Student: Which surface of the target does this minibinder cover? The target is a thiamine-binding protein domain-containing protein.

Target sequence: MNVVAEISIVPLGTGSPGVGRYVAACVGVLARRGIKHEVTPMGTVVEGNLDDILQAVREMHEVPFGAGAQRVVTTVHIDDRRDKQLTMEGKVRSVQERLGG

Starting binder: SSSSSEAALEYARRALMLDSMLRQLSDKLEPVADDMTREERREFFQYVIEAFGQMGPGFKEAAERFAREAMDYDAEEMRRALKDFERELRRLLQ

Modelled complex:
Amino acid sequence: MNVVAEISIVPLGTGSPGVGRYVAACVGVLARRGIKHEVTPMGTVVEGNLDDILQAVREMHEVPFGAGAQRVVTTVHIDDRRDKQLTMEGKVRSVQERLGG
Amino acid sequence: SSSSSEAALEYARRALMLDSMLRQLSDKLEPVADDMTREERREFFQYVIEAFGQMGPGFKEAAERFAREAMDYDAEEMRRALKDFERELRRLLQ
């Protein structure tokens, strides 16, 4: 079963404003696990099996601690509907259709 | 025309990105208001400013105003400010 999810990981207590090094490592977790994803300025949209995604989130959450963060606030928004297939592309089409109205 | 279709697609992508970013911000407001130190709030809001600043003209300035306003707010006040921020950003998206 595929869900569409949004993962946002915010490290705190690093003493440095540079979040870029965490983003690359976190996105690397998704790539190594073969999870379809799209990066945004505030997180990553993913599409895939829920168990795989949750395992990836667990690993991604740990990344900033290894790089010196003292606190990590992670949020995950999961869209899981069982009446039809969700895709990231389908969500774009849905918005595009509303613009035509 | 086909150029109109391309513009609609780009707008849809940006709208979904904005929706995702606003949802992620909204989901973190309780910890920010109730559980973060002032220094942690400052770090969080600097992250917000940088993230929304990547969306283009005016987004960074709007995020700076939101952050200044919300810095000392409780959760309820932050949620009200977030609604105003969201409204402003959606206007900018046009």
């Amino acid at each position: 079963m595929n869900v569409v999810a949004e993962i946002s990981i915010v490290p705190l207590g690093t003493g440095s404003p540079g979040v870029g090094r965490y983003v690359a490592a976190c996105v690397g977790v998704l790539a190594r696990r073969g999870i379809k994803h799209e990066v945004t300025p505030m997180g990553t949209v993913v599409e895939g099996n829920l168990d795989d995604i949750l395992q990836a989130v667990r690993e991604m959450h740990e990344v900033p601690f290894g790089a010196g963060a003292q606190r990590v606030v992670t949020t995950v928004h999961i869209d899981d509907r069982r009446d039809k297939q969700l895709t990231m592309e389908g969500k774009v089409r849905s918005v595009q259709e509303r613009l035509g109205g | 025309s086909s150029s109109s279709s391309e513009a609609a697609l780009e707008y849809a992508r940006r709208a979904l990105m904005l929706d995702s970013m606003l949802r992620q911000l909204s989901d973190k407001l309780e910890p920010v208001a109730d559980d973060m130190t002032r220094e942690e709030r400052r770090e969080f809001f600097q992250y917000v400013i940088e993230a929304f600043g990547q969306m283009g003209p005016g987004f960074k300035e709007a995020a700076e105003r939101f952050a200044r306003e919300a810095m000392d707010y409780d959760a309820e006040e932050m949620r009200r400010a977030l609604k105003d921020f969201e409204r402003e950003l959606r206007r900018l998206l046009q």

Tutor: Two binder helices and their connecting loop cover a sheet face, neighboring loops and the target's C-terminal helix. Every structure and binding outcome here is computed, not measured.

Student: The first candidate is p.Tyr11Val + p.Arg23Asn + p.Asp27Asn + p.Met36Glu. Binder Arg23 salt-bridges target Glu6, while Tyr11, Asp27 and Met36 touch target Leu99, Thr75 and Leu12, respectively. Does this weaken predicted binding?

Tutor: Yes, it is weaker, so the start remains the working design. Asn23 hydrogen-bonds to target His77, but the salt bridge disappears, Glu36 leaves Leu12 and Val11 hardly reaches Leu99. Any of these losses could contribute.

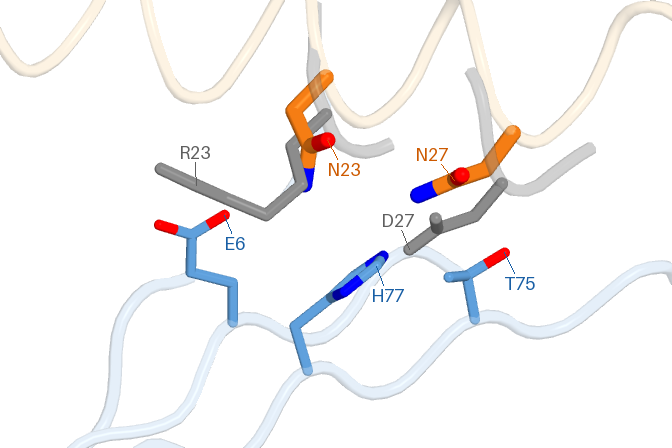
Mutations p.Arg23Asn + p.Asp27Asn near target Glu6, Thr75 and His77, with old side chains gray, new ones orange and target residues blue. Dashes in these pictures mark polar contacts in a single prediction; the text goes by what most predictions agree on, which may be fewer bonds.

Student: Binder Glu50, in the second helix, only grazes target Pro17 and Val19. True or false: with p.Glu50Phe, predicted binding falls below the working design's.

Tutor: True, far below. Phe50 finds no stable partner, and binder Gln24 and Asp27 lose packing against the sheet. These contacts do not readily explain so large a drop.

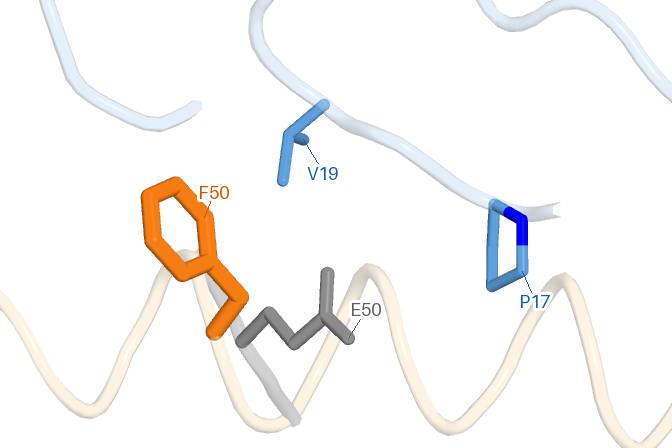
Mutation p.Glu50Phe near target Pro17 and Val19.

Student: Binder Leu25, in the first helix, brushes target Met42. Is p.Leu25Pro deleterious to modelled binding?

Tutor: Yes, deleterious. The binder shifts, losing some contacts with target Val92, Val95 and Leu99. Proline lacks the backbone hydrogen that helices use for bonding, so it probably distorts this one.

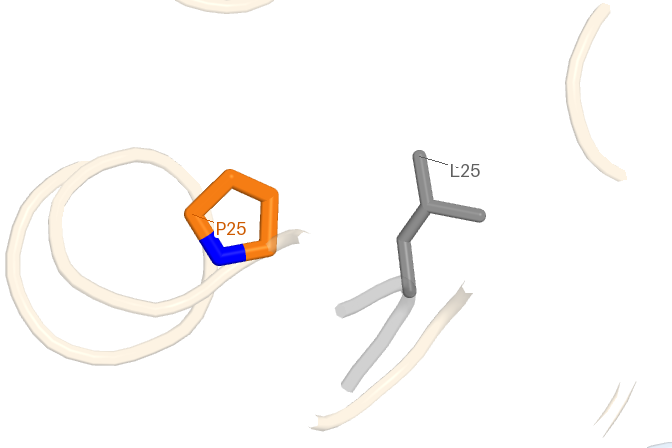
Mutation p.Leu25Pro, with the old binder laid onto the new pose.

Student: Binder Glu43, in the second helix, hydrogen-bonds to the backbone of target Gly13. Will p.Glu43Ile let the binder engage more strongly?

Tutor: No, less strongly in the prediction. Ile43 rests against target Leu12, but that apparently cannot replace the hydrogen bond to this loop.

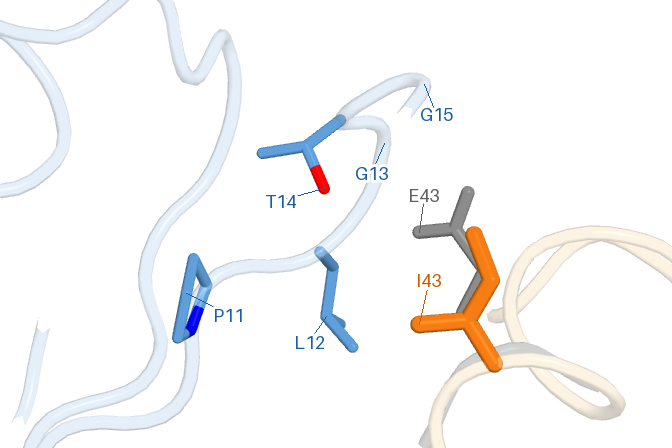
Mutation p.Glu43Ile beside target Pro11 through Gly15.

Student: Next is p.Ser5Asn + p.Leu16Ile + p.Asp35Asn + p.Met36Phe. Ser5 grazes target Gln96, Leu16 meets target Lys91, Val92 and Val95, Asp35 salt-bridges target Arg71, and Met36 touches target Leu12. Is the predicted binder better or worse?

Tutor: Neither; it stays comparable and is not kept. Ile16 loses Lys91 and Asn35 loses the salt bridge, while Phe36 spreads across target Leu12, Arg71 and Val73. Gains and losses may cancel.

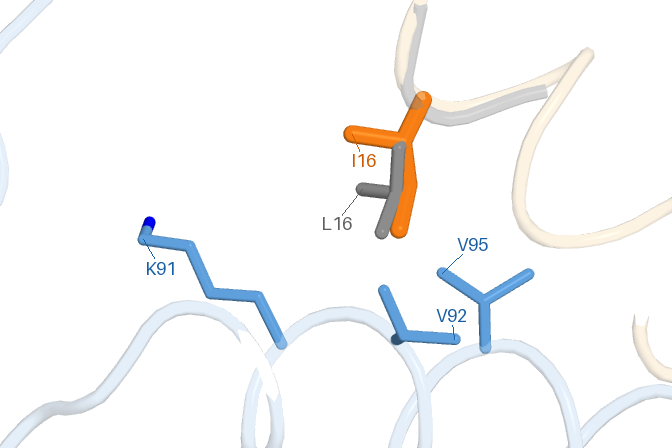
Mutation p.Leu16Ile near target Lys91, Val92 and Val95.

Student: Binder Lys28, in the first helix, hydrogen-bonds to target Ser8 and Thr75 and lies against Val10 and Val73. Does p.Lys28Ser make a weaker binder?

Tutor: No, a stronger one by prediction, and it becomes the working design. Ser28 only skims those residues, while binder Gln24 reaches target Met42 and binder Asp27 bonds to target His77. Burying a long, charged side chain beside valines may cost more than its hydrogen bonds repay.

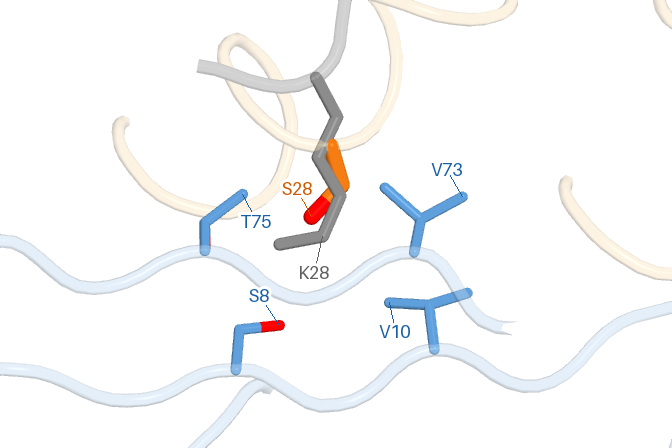
Mutation p.Lys28Ser near target Ser8, Val10, Val73 and Thr75.

Student: Binder Glu43 now bonds to the backbone of target Gly13, Thr14 and Gly15. True or false: with p.Glu43Leu, the binder no longer binds as well.

Tutor: True, it is expected to bind less well. Leu43 keeps only packing against Gly13. Both hydrophobic replacements fall short, suggesting that this loop prefers a hydrogen-bond acceptor.

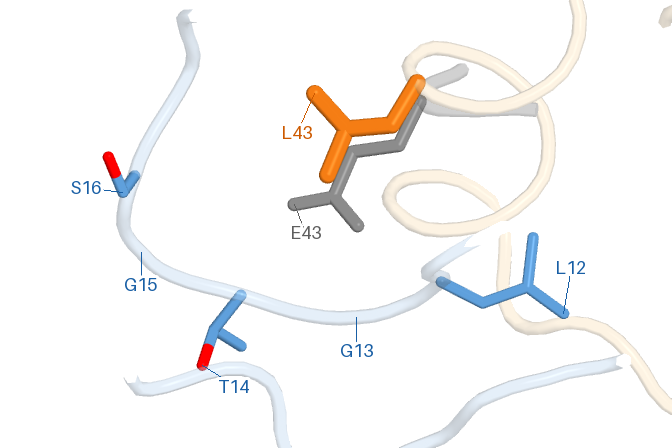
Mutation p.Glu43Leu beside target Leu12 through Ser16.

Student: Binder Ala8 grazes the target helix, Arg23 and Asp35 salt-bridge target Glu6 and Arg71, and Phe44 covers target Val10 and Leu12. Is p.Ala8Leu + p.Arg23Val + p.Asp35Asn + p.Phe44Asn deleterious?

Tutor: Yes, severely so in the prediction. The binder cannot be placed reliably, so its new contacts are unknown. Removing charge pairing and hydrophobic cover together is a plausible cause, but no mutation is isolated.

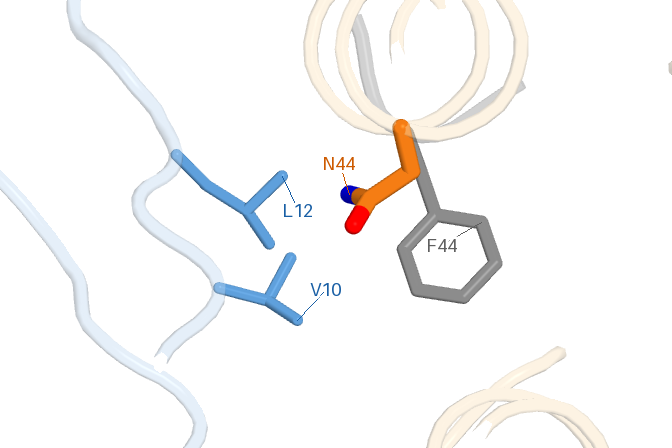
Mutation p.Phe44Asn near target Val10 and Leu12, with the candidate laid onto the earlier design's pose.

Student: Binder Ala12 touches target Val95 and Gln96, Gln24 bonds to target Thr75, and Ala51 meets target Pro41 and Met42. Binder Tyr47 contacts target Val10, Val19 and Met42. Will p.Ala12Leu + p.Gln24Asn + p.Tyr47Val + p.Ala51Ile strengthen engagement?

Tutor: No, modelled engagement is far weaker. Leu12 loses hold of the target helix and Val47 retains only Val19, while Asn24 bonds to target His77 instead and Ile51 keeps its partners. Too much bulk at 12 or too little at 47 could be responsible.

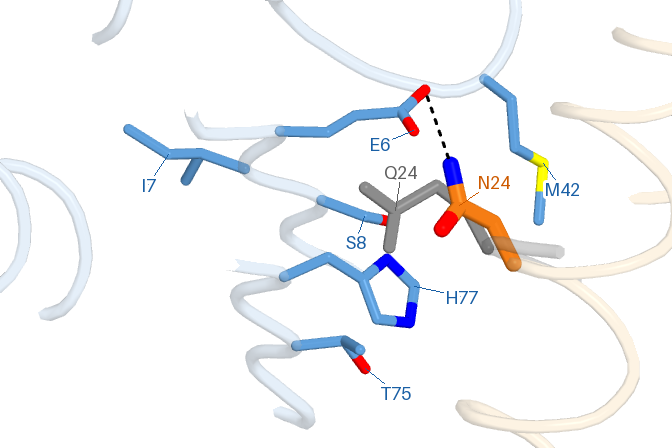
Mutation p.Gln24Asn near target Ser8, Met42, Thr75 and His77.

Student: Besides that packing, binder Tyr47 hydrogen-bonds to the backbone of target Met42. Does p.Tyr47Glu alone give a better or worse binder?

Tutor: A much worse one, as computed. Glu47 touches only target Val19, and binder Met17 loses target Thr40 and Pro41. The ring probably fills a hydrophobic patch that neither glutamate nor valine can span.

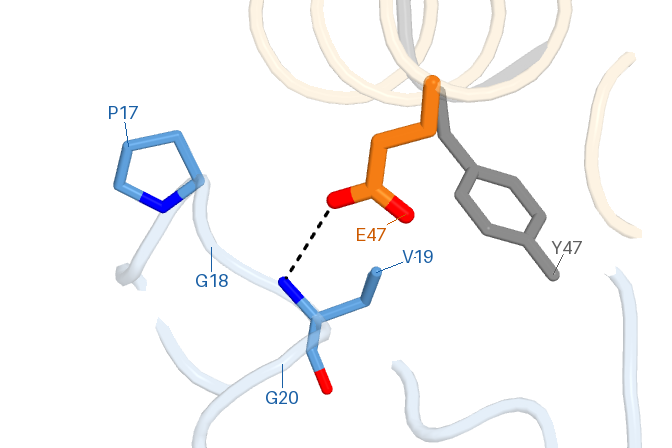
Mutation p.Tyr47Glu near target Pro17 through Gly20, with the old binder laid onto the new pose.

Student: Met36, in the binder's loop, now lightly touches target Leu12 and Arg71. Does p.Met36Gln weaken predicted binding?

Tutor: Yes, it does. Gln36 just brushes Leu12, and binder Asp27 loses target His77. The local change is small, but a preference for nonpolar side chains would also fit the earlier glutamate and phenylalanine candidates.

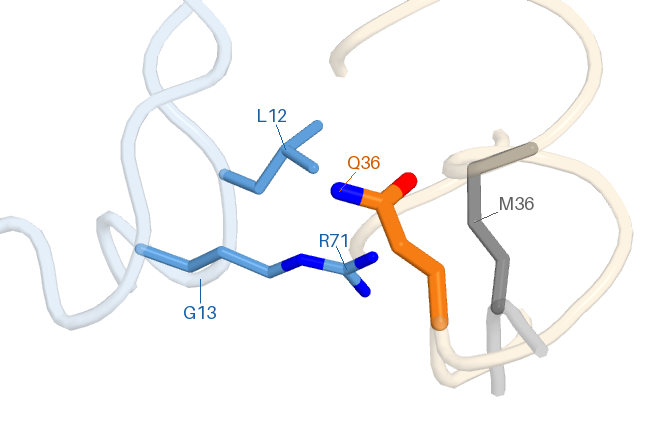
Mutation p.Met36Gln near target Leu12, Gly13 and Arg71.

Student: Binder Ser5, early in the first helix, has a backbone hydrogen bond to target Gln96. True or false: p.Ser5Gly lowers expected affinity.

Tutor: False; it stays about level, and the working design stands. Gly5 keeps the bond, which needs no binder side chain.

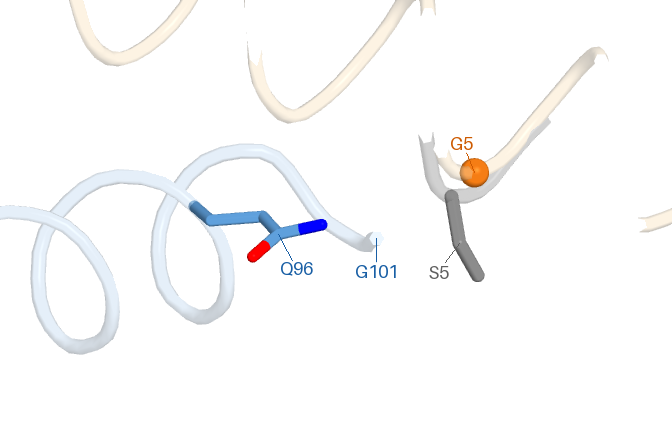
Mutation p.Ser5Gly near target Gln96 and Gly101.

Student: One turn along, binder Leu9 leans on target Gln96. Is p.Leu9Asp deleterious?

Tutor: No, it is predicted to be neutral, and is not adopted. Asp9 hydrogen-bonds to Gln96 while binder Ser5 loses its bond there, perhaps an even trade.

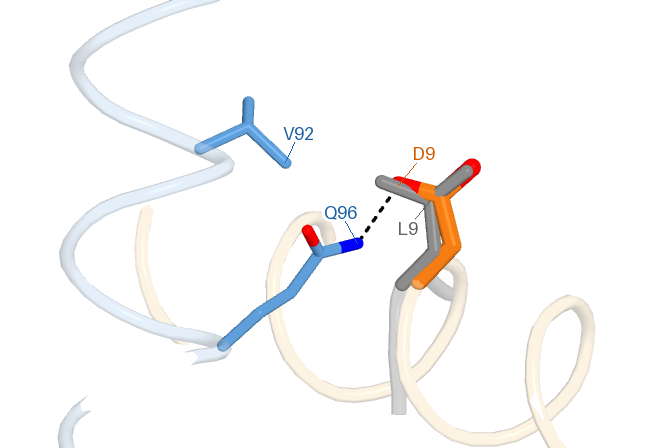
Mutation p.Leu9Asp near target Val92 and Gln96.

Student: Will p.Leu9Lys, replacing that same leucine against target Gln96, let the binder engage more strongly?

Tutor: No, about as strongly in the model, so leucine stays. Lys9 keeps the contact and salt-bridges target Glu89. Tolerance of either charge suggests an exposed position where such pairing adds little.

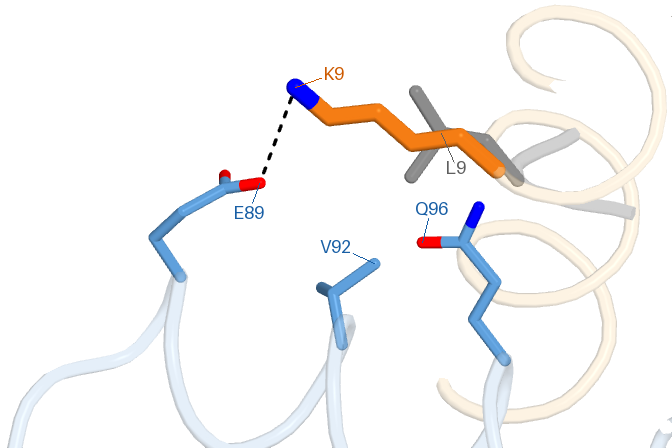
Mutation p.Leu9Lys near target Glu89, Val92 and Gln96.

Student: Consider p.Ser4Gly + p.Leu9Arg + p.Tyr11Arg + p.Gln24Ile. Ser4 has no lasting target contact, Leu9 and Tyr11 touch target Gln96 and Leu99, and Gln24 meets target Ser8 and Met42 while bonding to Thr75. Better or worse?

Tutor: A better binder by prediction, and the new working design. Gly4 remains free and both arginines merely graze the target. Ile24 gives up the hydrogen bond but stays against Ser8 and Met42. A hydrophobic side chain may suit that spot beside methionine, though the credit cannot be assigned to any one mutation.

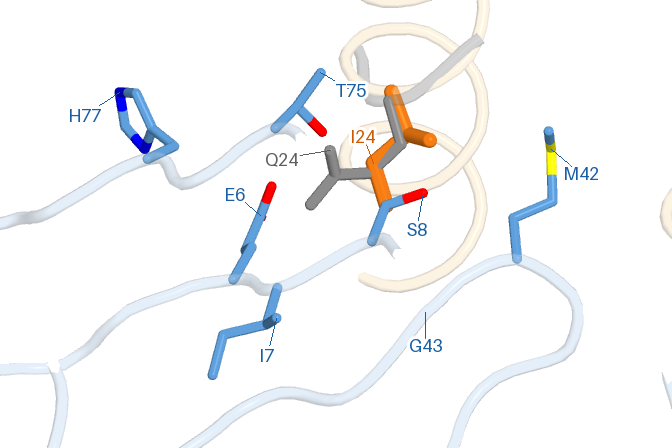
Mutation p.Gln24Ile near target Ser8, Met42 and Thr75.

Student: Binder Leu16 sits on the target helix, Met17 touches target Pro41, Arg23 pairs with target Glu6, and Val32 grazes target Arg71. Does p.Leu16Trp + p.Met17Phe + p.Arg23Asn + p.Val32Phe make a weaker binder?

Tutor: Yes, predicted binding is weaker. Trp16 adds target Val4, Val45 and Met88, Phe17 moves to target Glu38 and Thr40, and Phe32 reaches target Val73, but Asn23 loses the salt bridge. The broader packing may not repay that loss, or the rings may fit poorly.

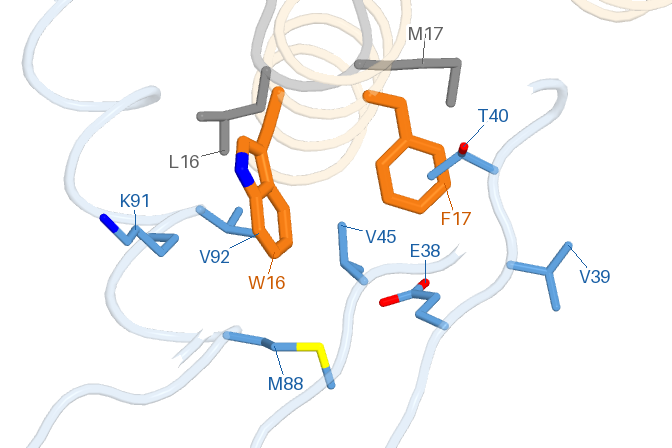
Mutations p.Leu16Trp + p.Met17Phe near target Glu38, Thr40, Val45, Met88, Lys91 and Val92.

Student: Which design is best overall?

Tutor: The one carrying p.Ser4Gly + p.Leu9Arg + p.Tyr11Arg + p.Gln24Ile + p.Lys28Ser. It is predicted to bind far better than the start, with a confidently modelled interface.

Its sequence: SSSGSEAARERARRALMLDSMLRILSDSLEPVADDMTREERREFFQYVIEAFGQMGPGFKEAAERFAREAMDYDAEEMRRALKDFERELRRLLQ

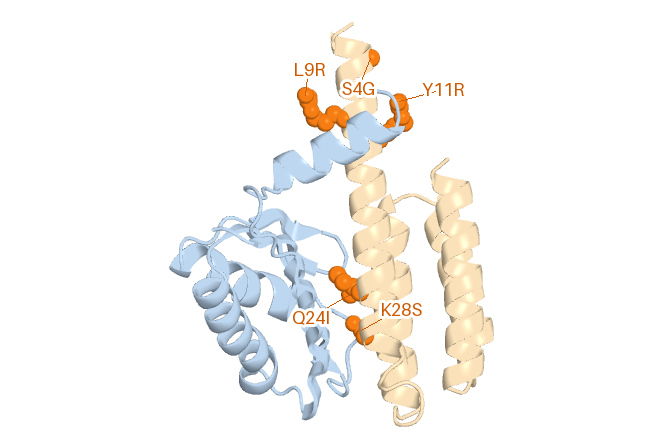
The final complex, with the target pale blue, the binder pale orange and side chains that differ from the start as orange spheres.

Student: What does this target want from a binder?

Tutor: The predictions favor tyrosine at binder position 47 against target Val10, Val19 and Met42, glutamate at 43 for the backbone of target Gly13 through Gly15, and small serine over lysine at 28. Nonpolar character at 36, near target Leu12, also seems preferred.

With less certainty, because these mutations come in groups, they favor binder Ile24 beside target Met42, Arg23 paired with target Glu6, Phe44 over target Val10 and Leu12, and Ala12 and an aliphatic residue at 16 against the target helix. Binder positions 5 and 9 tolerate change.

They disfavor proline at binder position 25, phenylalanine at 50, hydrophobic replacements at 43 and loss of the ring at 47. Extra contacts alone do not ensure stronger predicted binding.